The surface covered by the binder was a stretch of beta sheet with its flanking helices and loops, where isoleucines and a valine lay among tyrosines, arginines and lysines. It belonged to a DUF4258 domain-containing protein from the candidate division MSBL1 archaeon SCGC-AAA382C18.

Target sequence: MKIVFSDHSLERLKQRNISRRKIREILKNPDETRNGKYGRKIAHRYENDKLIRIIYIKKGENRYVIITAYKTDPDRYGDKKWK

The starting design was a helical minibinder of 73 residues: NNLEALLAPPGQTPEEQADDDLGMMIYIAQQILEALRSGRASRREIMKLIRAFMRFRRHRRLALRLIRKEAQQ

Here is the predicted structure of the unmutated complex.
Amino acid sequence: MKIVFSDHSLERLKQRNISRRKIREILKNPDETRNGKYGRKIAHRYENDKLIRIIYIKKGENRYVIITAYKTDPDRYGDKKWK
Amino acid sequence: NNLEALLAPPGQTPEEQADDDLGMMIYIAQQILEALRSGRASRREIMKLIRAFMRFRRHRRLALRLIRKEAQQ
Repeated sequence: MKIVFSDHSLERLKQRNISRRKIREILKNPDETRNGKYGRKIAHRYENDKLIRIIYIKKGENRYVIITAYKTDPDRYGDKKWK
Repeated sequence: NNLEALLAPPGQTPEEQADDDLGMMIYIAQQILEALRSGRASRREIMKLIRAFMRFRRHRRLALRLIRKEAQQ
């Protein structure tokens, strides 16, 4: 698994106290994923009454480009069965 | 569907939308530069990337307007 972090994404991770190790752990086994346009994918991890949400582009089988990541309220994105 | 690129997921805050959009704009700008440097991308492929960049820019500007509106309350 190769993960690419832009300077933008690294700054956001630092500001939001999300380690690069945490990003790798979540991408290996996310609680859920969603697809968007332009190759965009979203990985979710529900932890400690928060949702860690990773926006990324998957380029090939083992290459990930991190767009951004943040912690948010799980009620904002969960389907009805998660509430 | 033209509107899907402009729509946020249900429940997304304007701050989260603006951050997603900025990240996508930076990524697309890098793809444009790579395509130009390669010399192998067609004009149409380059224009598709530029249009995508502009859609995310427009989407981000909507989010920024909402952030400013909320700050005025």

All structures and mutational effects described here came from computation, and none was measured in an experiment. Each round was compared with the reference, the best design up to that point, and mutations were carried forward only when they produced a new reference. Residues belong to the binder unless marked as the target's.

Round 1 changed Leu22 to Met and Phe56 to Tyr, and was predicted to impair binding. Position 22 in helix 2 still rested on target His8, and position 56 in helix 3 on target Tyr38, so the contacts did not explain the loss.

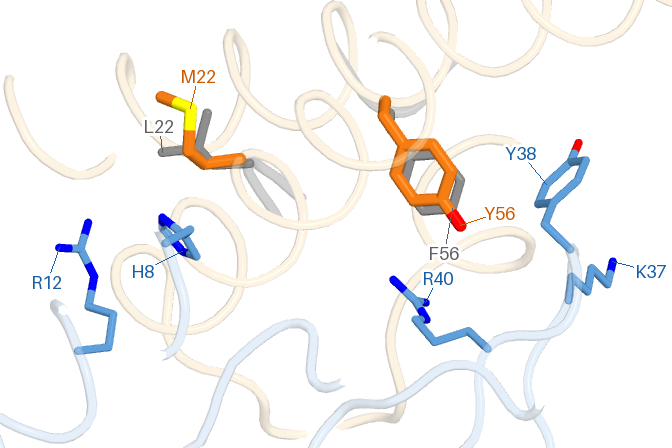
Leu22 to Met and Phe56 to Tyr, with old side chains in gray, new ones in orange, and target residues including His8 and Tyr38 in blue. Each close-up shows one of several predicted models, with close polar atoms joined by dashes; only those that persist from model to model count as bonds in the text.

In round 2, Phe56 to Met alone gave a predicted gain and became the reference. Methionine kept the contact with target Tyr38 and also reached target Arg40, which gained a salt bridge to Asp21. A flexible chain may have fitted here better than either aromatic ring.

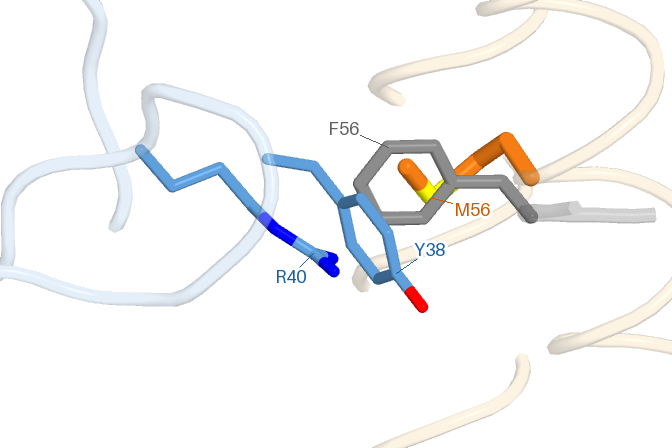
Phe56 to Met beside target Tyr38 and Arg40.

Round 3 paired Leu7 to Glu with Leu22 to Met, and predicted affinity decreased. Position 7 in helix 1 lost its backbone hydrogen bond to target Lys37, and Asp20 parted from target Tyr70. Met22 again stayed on target His8, and neither mutation could be singled out.

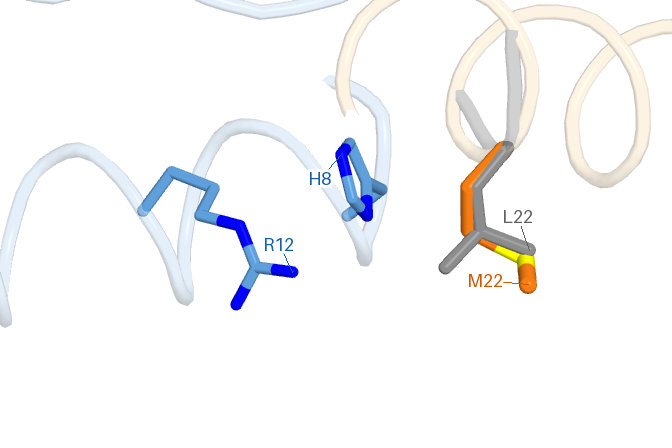
Leu22 to Met near target His8 and Arg12.

Round 4, Asp19 to Leu, brought a large predicted loss. From helix 2, the aspartate had formed salt bridges with target Arg12 and Arg16 and hydrogen bonds with target His8 and Thr68. The variant could not be placed reliably, probably because a hydrocarbon side chain cannot sustain that polar network.

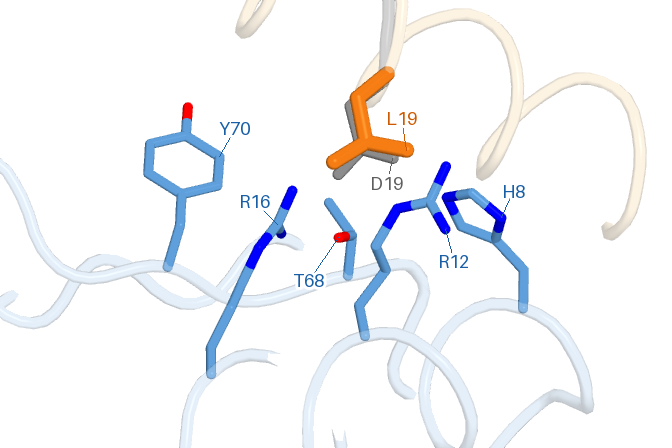
Asp19 to Leu, laid onto the earlier pose, among target His8, Arg12, Arg16 and Thr68.

Gln12 to Glu and Lys69 to Arg, in round 5, were predicted to diminish binding sharply. Position 12, in the loop before helix 2, stayed against target Tyr77, but both it and Asp20 lost hydrogen bonds to target Tyr70. Those losses may have mattered, since position 69 had no lasting contact in either form.

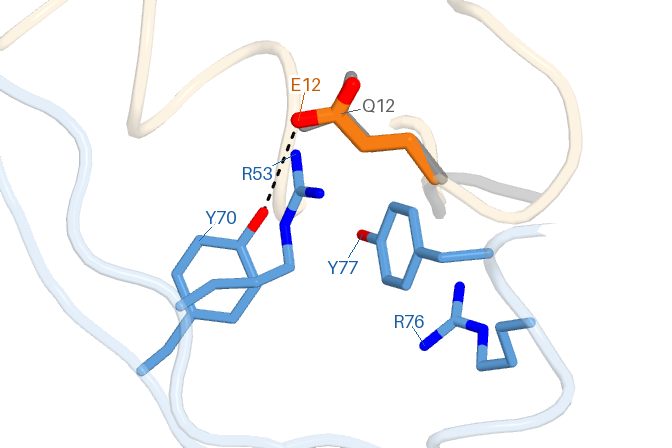
Gln12 to Glu with target Arg53, Tyr70 and Tyr77.

Round 6 introduced Asp20 to Asn and Leu22 to Phe, and was inferior by the score. Asn20, in helix 2, gave up target Tyr70 for target Arg40 and Thr68, while Phe22 remained on target His8. Removing a negative charge beside so basic a surface was one plausible cost.

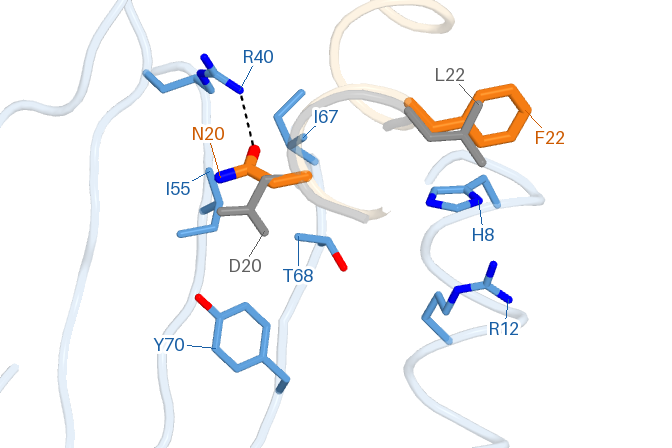
Asp20 to Asn and Leu22 to Phe facing target His8, Arg40, Ile55 and Tyr70.

In round 7, Tyr27 to Glu with Gln30 to Leu greatly decreased predicted affinity. The tyrosine in helix 2 had covered target Ile57, Val65 and Ile67 while hydrogen bonding to target Lys59. Glutamate made a salt bridge with that lysine but lost the valine, and its charge probably suited the hydrophobic patch poorly. Position 30 lost only a glancing contact with target Asp7.

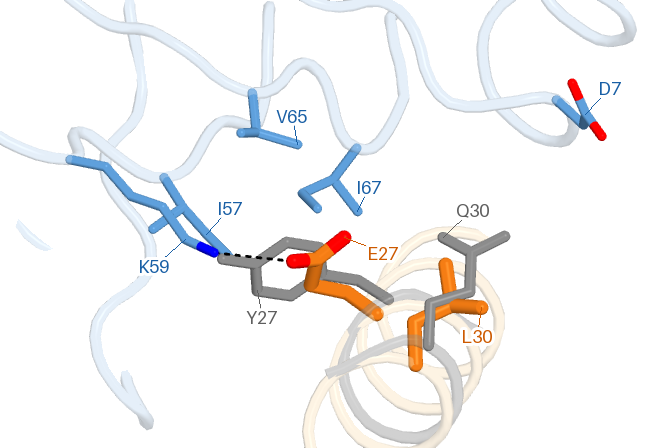
Tyr27 to Glu and Gln30 to Leu with target Asp7, Ile57, Lys59, Val65 and Ile67.

Round 8 combined Ile26 to Val and Tyr27 to Phe, for a large predicted loss. The shorter valine no longer reached target His8. Phenylalanine still covered the hydrophobic patch but lacked the hydroxyl that had bonded to target Lys59. Two conservative mutations had thus each removed an interaction.

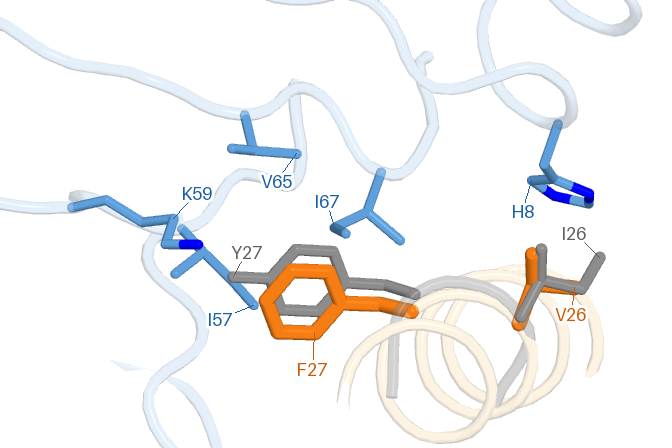
Ile26 to Val and Tyr27 to Phe opposite target His8, Ile57, Lys59 and Val65.

Leu6 to Ala and Arg55 to Val, in round 9, were predicted to impair binding. Position 6 lost a faint contact with target Lys37, and Val55 still touched target Tyr38. The cost may have been indirect, as Gln12, Asp20 and His59 each lost packing against a target tyrosine.

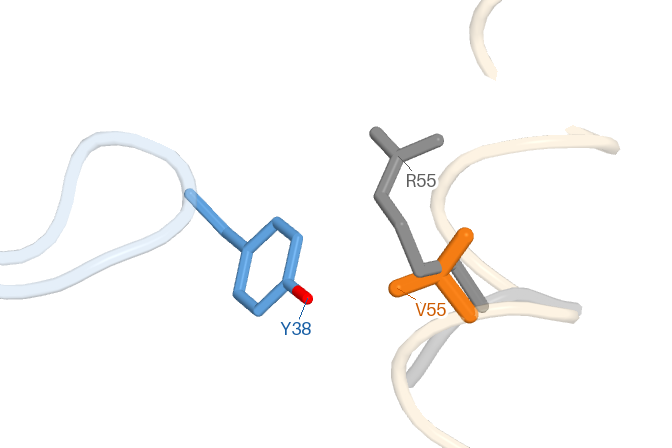
Arg55 to Val next to target Tyr38.

Round 10 changed Pro10 to Glu and Glu16 to Asp, and predicted affinity fell. Loop position 10 only grazed the target before and after. In helix 2, Asp16 lost the hydrogen bond to target Thr72 and the packing against target Tyr77, suggesting that reach mattered as well as charge.

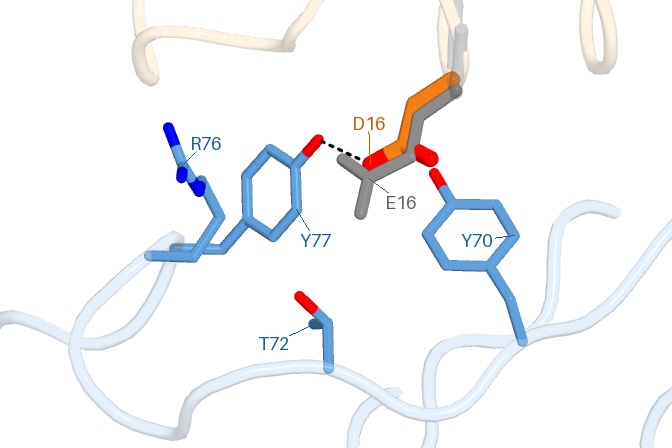
Glu16 to Asp with target Tyr70, Thr72 and Tyr77.

Round 11, Pro9 to Asp with Met47 to Arg, was inferior by the score. Asp9 gained a salt bridge to target Arg53, while position 47 stayed off the interface. However, the loop lost packing against target Arg76 and Tyr77, and Asp20 its hydrogen bond to target Tyr70, which may have outweighed the new charge pair.

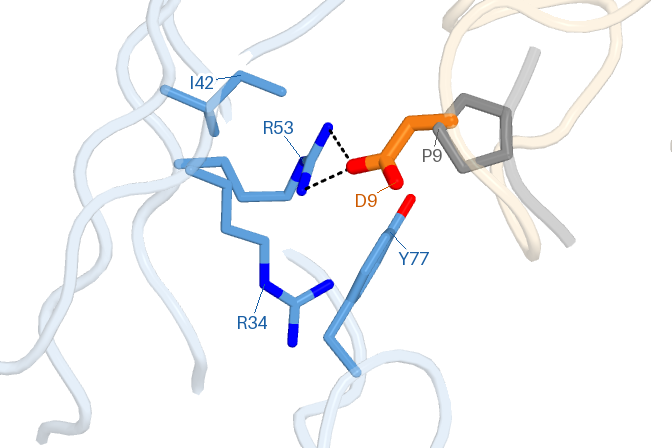
Pro9 to Asp near target Ile42, Arg53 and Tyr77.

In round 12, Gln12 to Ser and Arg55 to Trp were predicted to impair binding severely. Trp55 stayed on target Tyr38, but serine seemed too short to hold target Tyr70 and Tyr77 as glutamine had. Glu16 and Asp20 each lost a hydrogen bond as well.

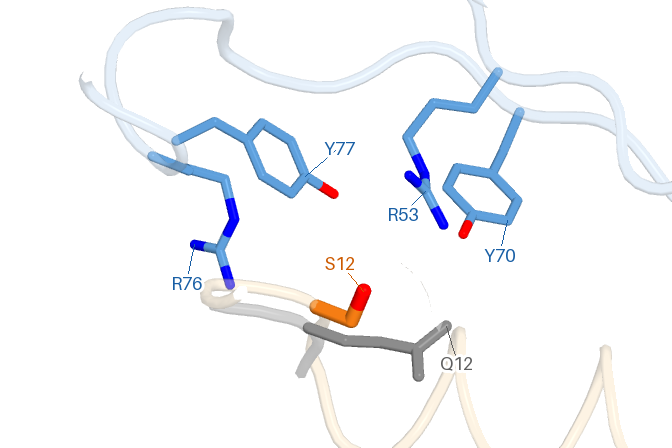
Gln12 to Ser beside target Arg53, Tyr70 and Tyr77.

Gly23 to Ala and Met56 to Glu gave a large predicted loss in round 13. No dependable binding arrangement emerged. Gly23 had lain just within reach of target His8 and Ile67, where a methyl group might crowd the interface, and glutamate may have failed to replace methionine's packing against target Tyr38 and Arg40.

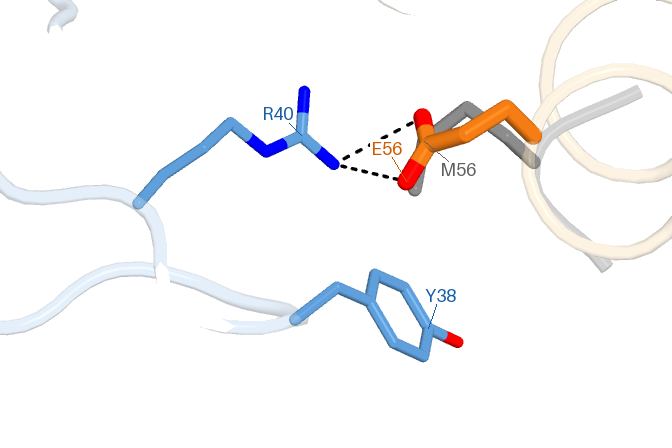
Met56 to Glu with target Tyr38 and Arg40.

Round 14 paired Gln12 to Glu with Asp20 to Glu and was predicted to improve binding, so both entered the reference. The longer Glu20 kept its contacts with target Ile55 and Tyr70 and added salt bridges to target Arg40 and Arg53. Glu12 also paired with the latter arginine. Because Glu12 had been part of a large loss in round 5, the result suggested that Glu20 either drove the gain or changed the setting in which Glu12 acted.

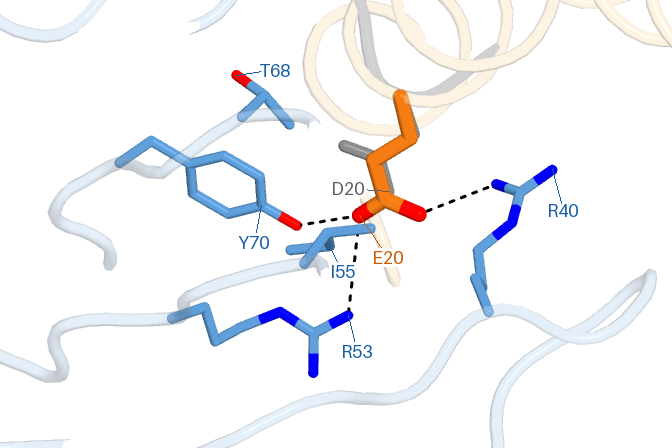
Asp20 to Glu among target Arg40, Arg53, Ile55 and Tyr70.

In round 15, Pro10 to Glu with Asp21 to Leu increased predicted affinity and became the reference. The binder shifted on the target. Glu10 now lay against target Gly36, Arg40 and Ile42 and formed a salt bridge with target Lys37. Leu21 gave up the salt bridge to target Arg40, which instead bonded to the backbone of Leu6 and Ala8, and Glu12 lost its bridge to target Arg53. Glu10 had hardly engaged in round 10, so its new role apparently depended on the surrounding sequence and pose.

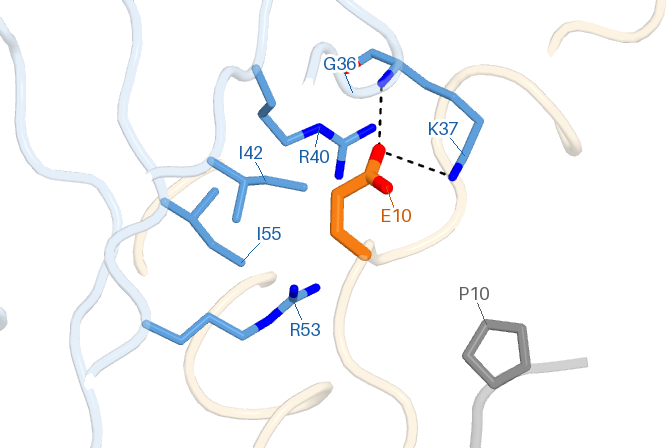
Pro10 to Glu, with the old binder laid onto the new pose, near target Gly36, Lys37, Arg40 and Ile42.

Round 16, Pro9 to Asp with Met24 to Ile, was predicted to diminish binding greatly. From helix 2, methionine had spanned target Tyr38, Arg40, Ile57 and Ile67, whereas the shorter, branched isoleucine only brushed two of them. Asp9 found no stable partner, and residues 6 to 8 lost their new contacts. Salt bridges gained by Glu12 evidently did not compensate.

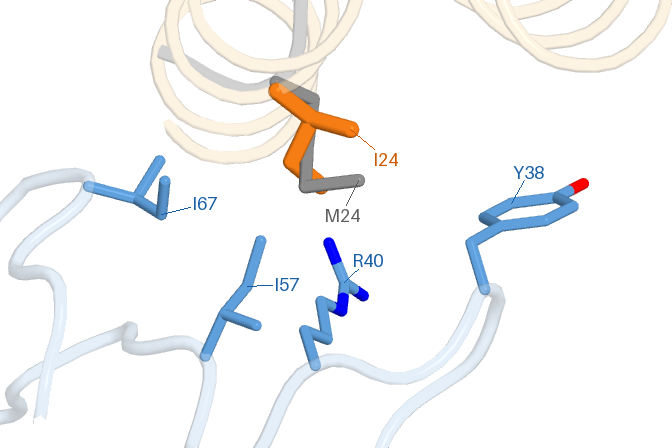
Met24 to Ile facing target Tyr38, Arg40, Ile57 and Ile67.

Glu16 to Ala, alone in round 17, produced a large predicted loss. Alanine still touched target Tyr70 but could not hydrogen bond to target Thr72 or Tyr77. The pose shifted and Glu10 lost its bridge to target Lys37, suggesting that Glu16 helped position the whole binder.

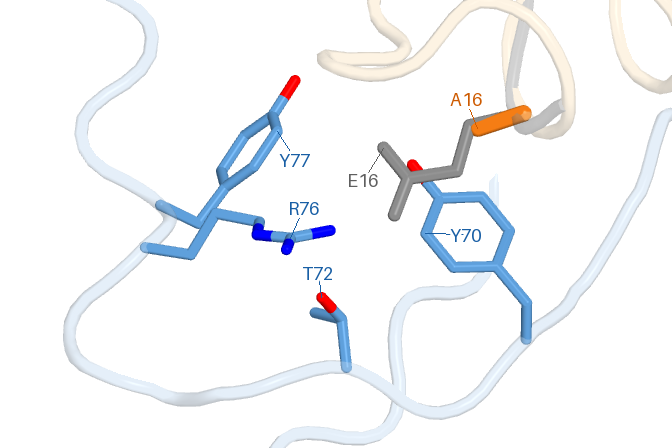
Glu16 to Ala beside target Tyr70, Thr72 and Tyr77.

Round 18 changed Ala8 to Ser and Tyr27 to Phe, and predicted affinity decreased. Position 8 exchanged its backbone bond to target Arg40 for contact with target Lys37. Phe27 lost packing against target Val65 and Ile67 and, as in round 8, the hydrogen bond to target Lys59. Both rounds pointed to a useful hydroxyl, though neither tested it alone.

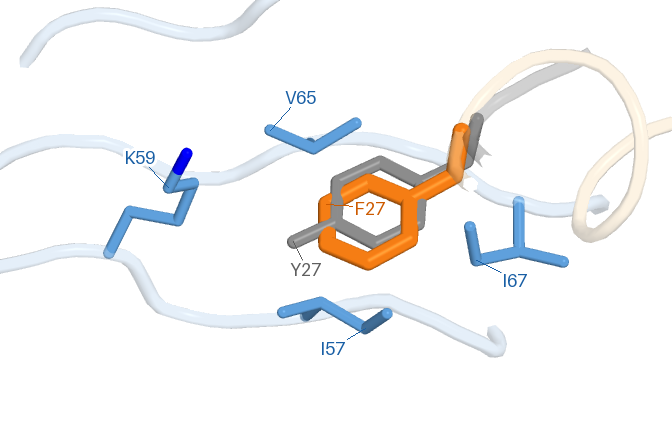
Tyr27 to Phe with target Ile57, Lys59, Val65 and Ile67.

The best design overall was the reference from round 15, far superior to the start by the score and with a confidently predicted interface. It carried Pro10 to Glu, Gln12 to Glu, Asp20 to Glu, Asp21 to Leu and Phe56 to Met.

Final sequence: NNLEALLAPEGETPEEQADELLGMMIYIAQQILEALRSGRASRREIMKLIRAFMRMRRHRRLALRLIRKEAQQ

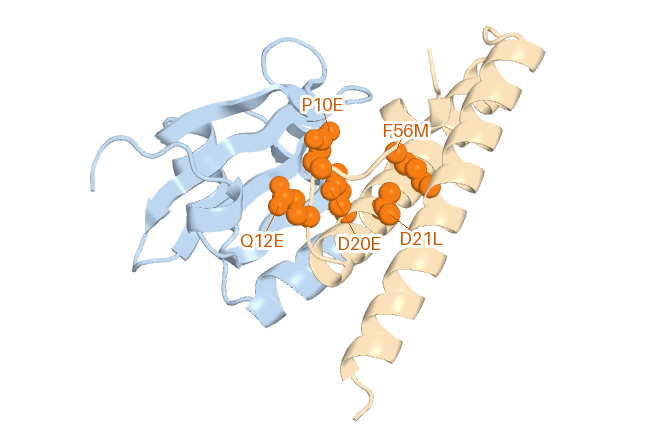
The final complex, with the target in pale blue, the binder in pale orange and side chains that differ from the start as orange spheres.

The predictions favored a binder that met this target mainly through helix 2 and the preceding loop, using acidic side chains of suitable length. Single mutations gave the clearest support to Asp19, facing target Arg12 and Arg16, and to Glu16, reaching target Thr72 and Tyr77. Glutamates at positions 10, 12 and 20 were favored in particular combinations. The hydrophobic part of the sheet was best served by a long, flexible Met24 and by Tyr27, whose hydroxyl reached target Lys59, while Leu22 and Ile26 covered target His8. Methionine was preferred at position 56, although it was not among the final contacts.

The predictions disfavored replacing the acids at positions 16 and 19 with nonpolar residues. They also went against variants with shorter side chains at 12, 16 or 26, branching at 24, or a charge or missing hydroxyl at 27, although each of those came with a second mutation. An added salt bridge was no guarantee of a predicted gain when existing packing and hydrogen bonds were lost along the way.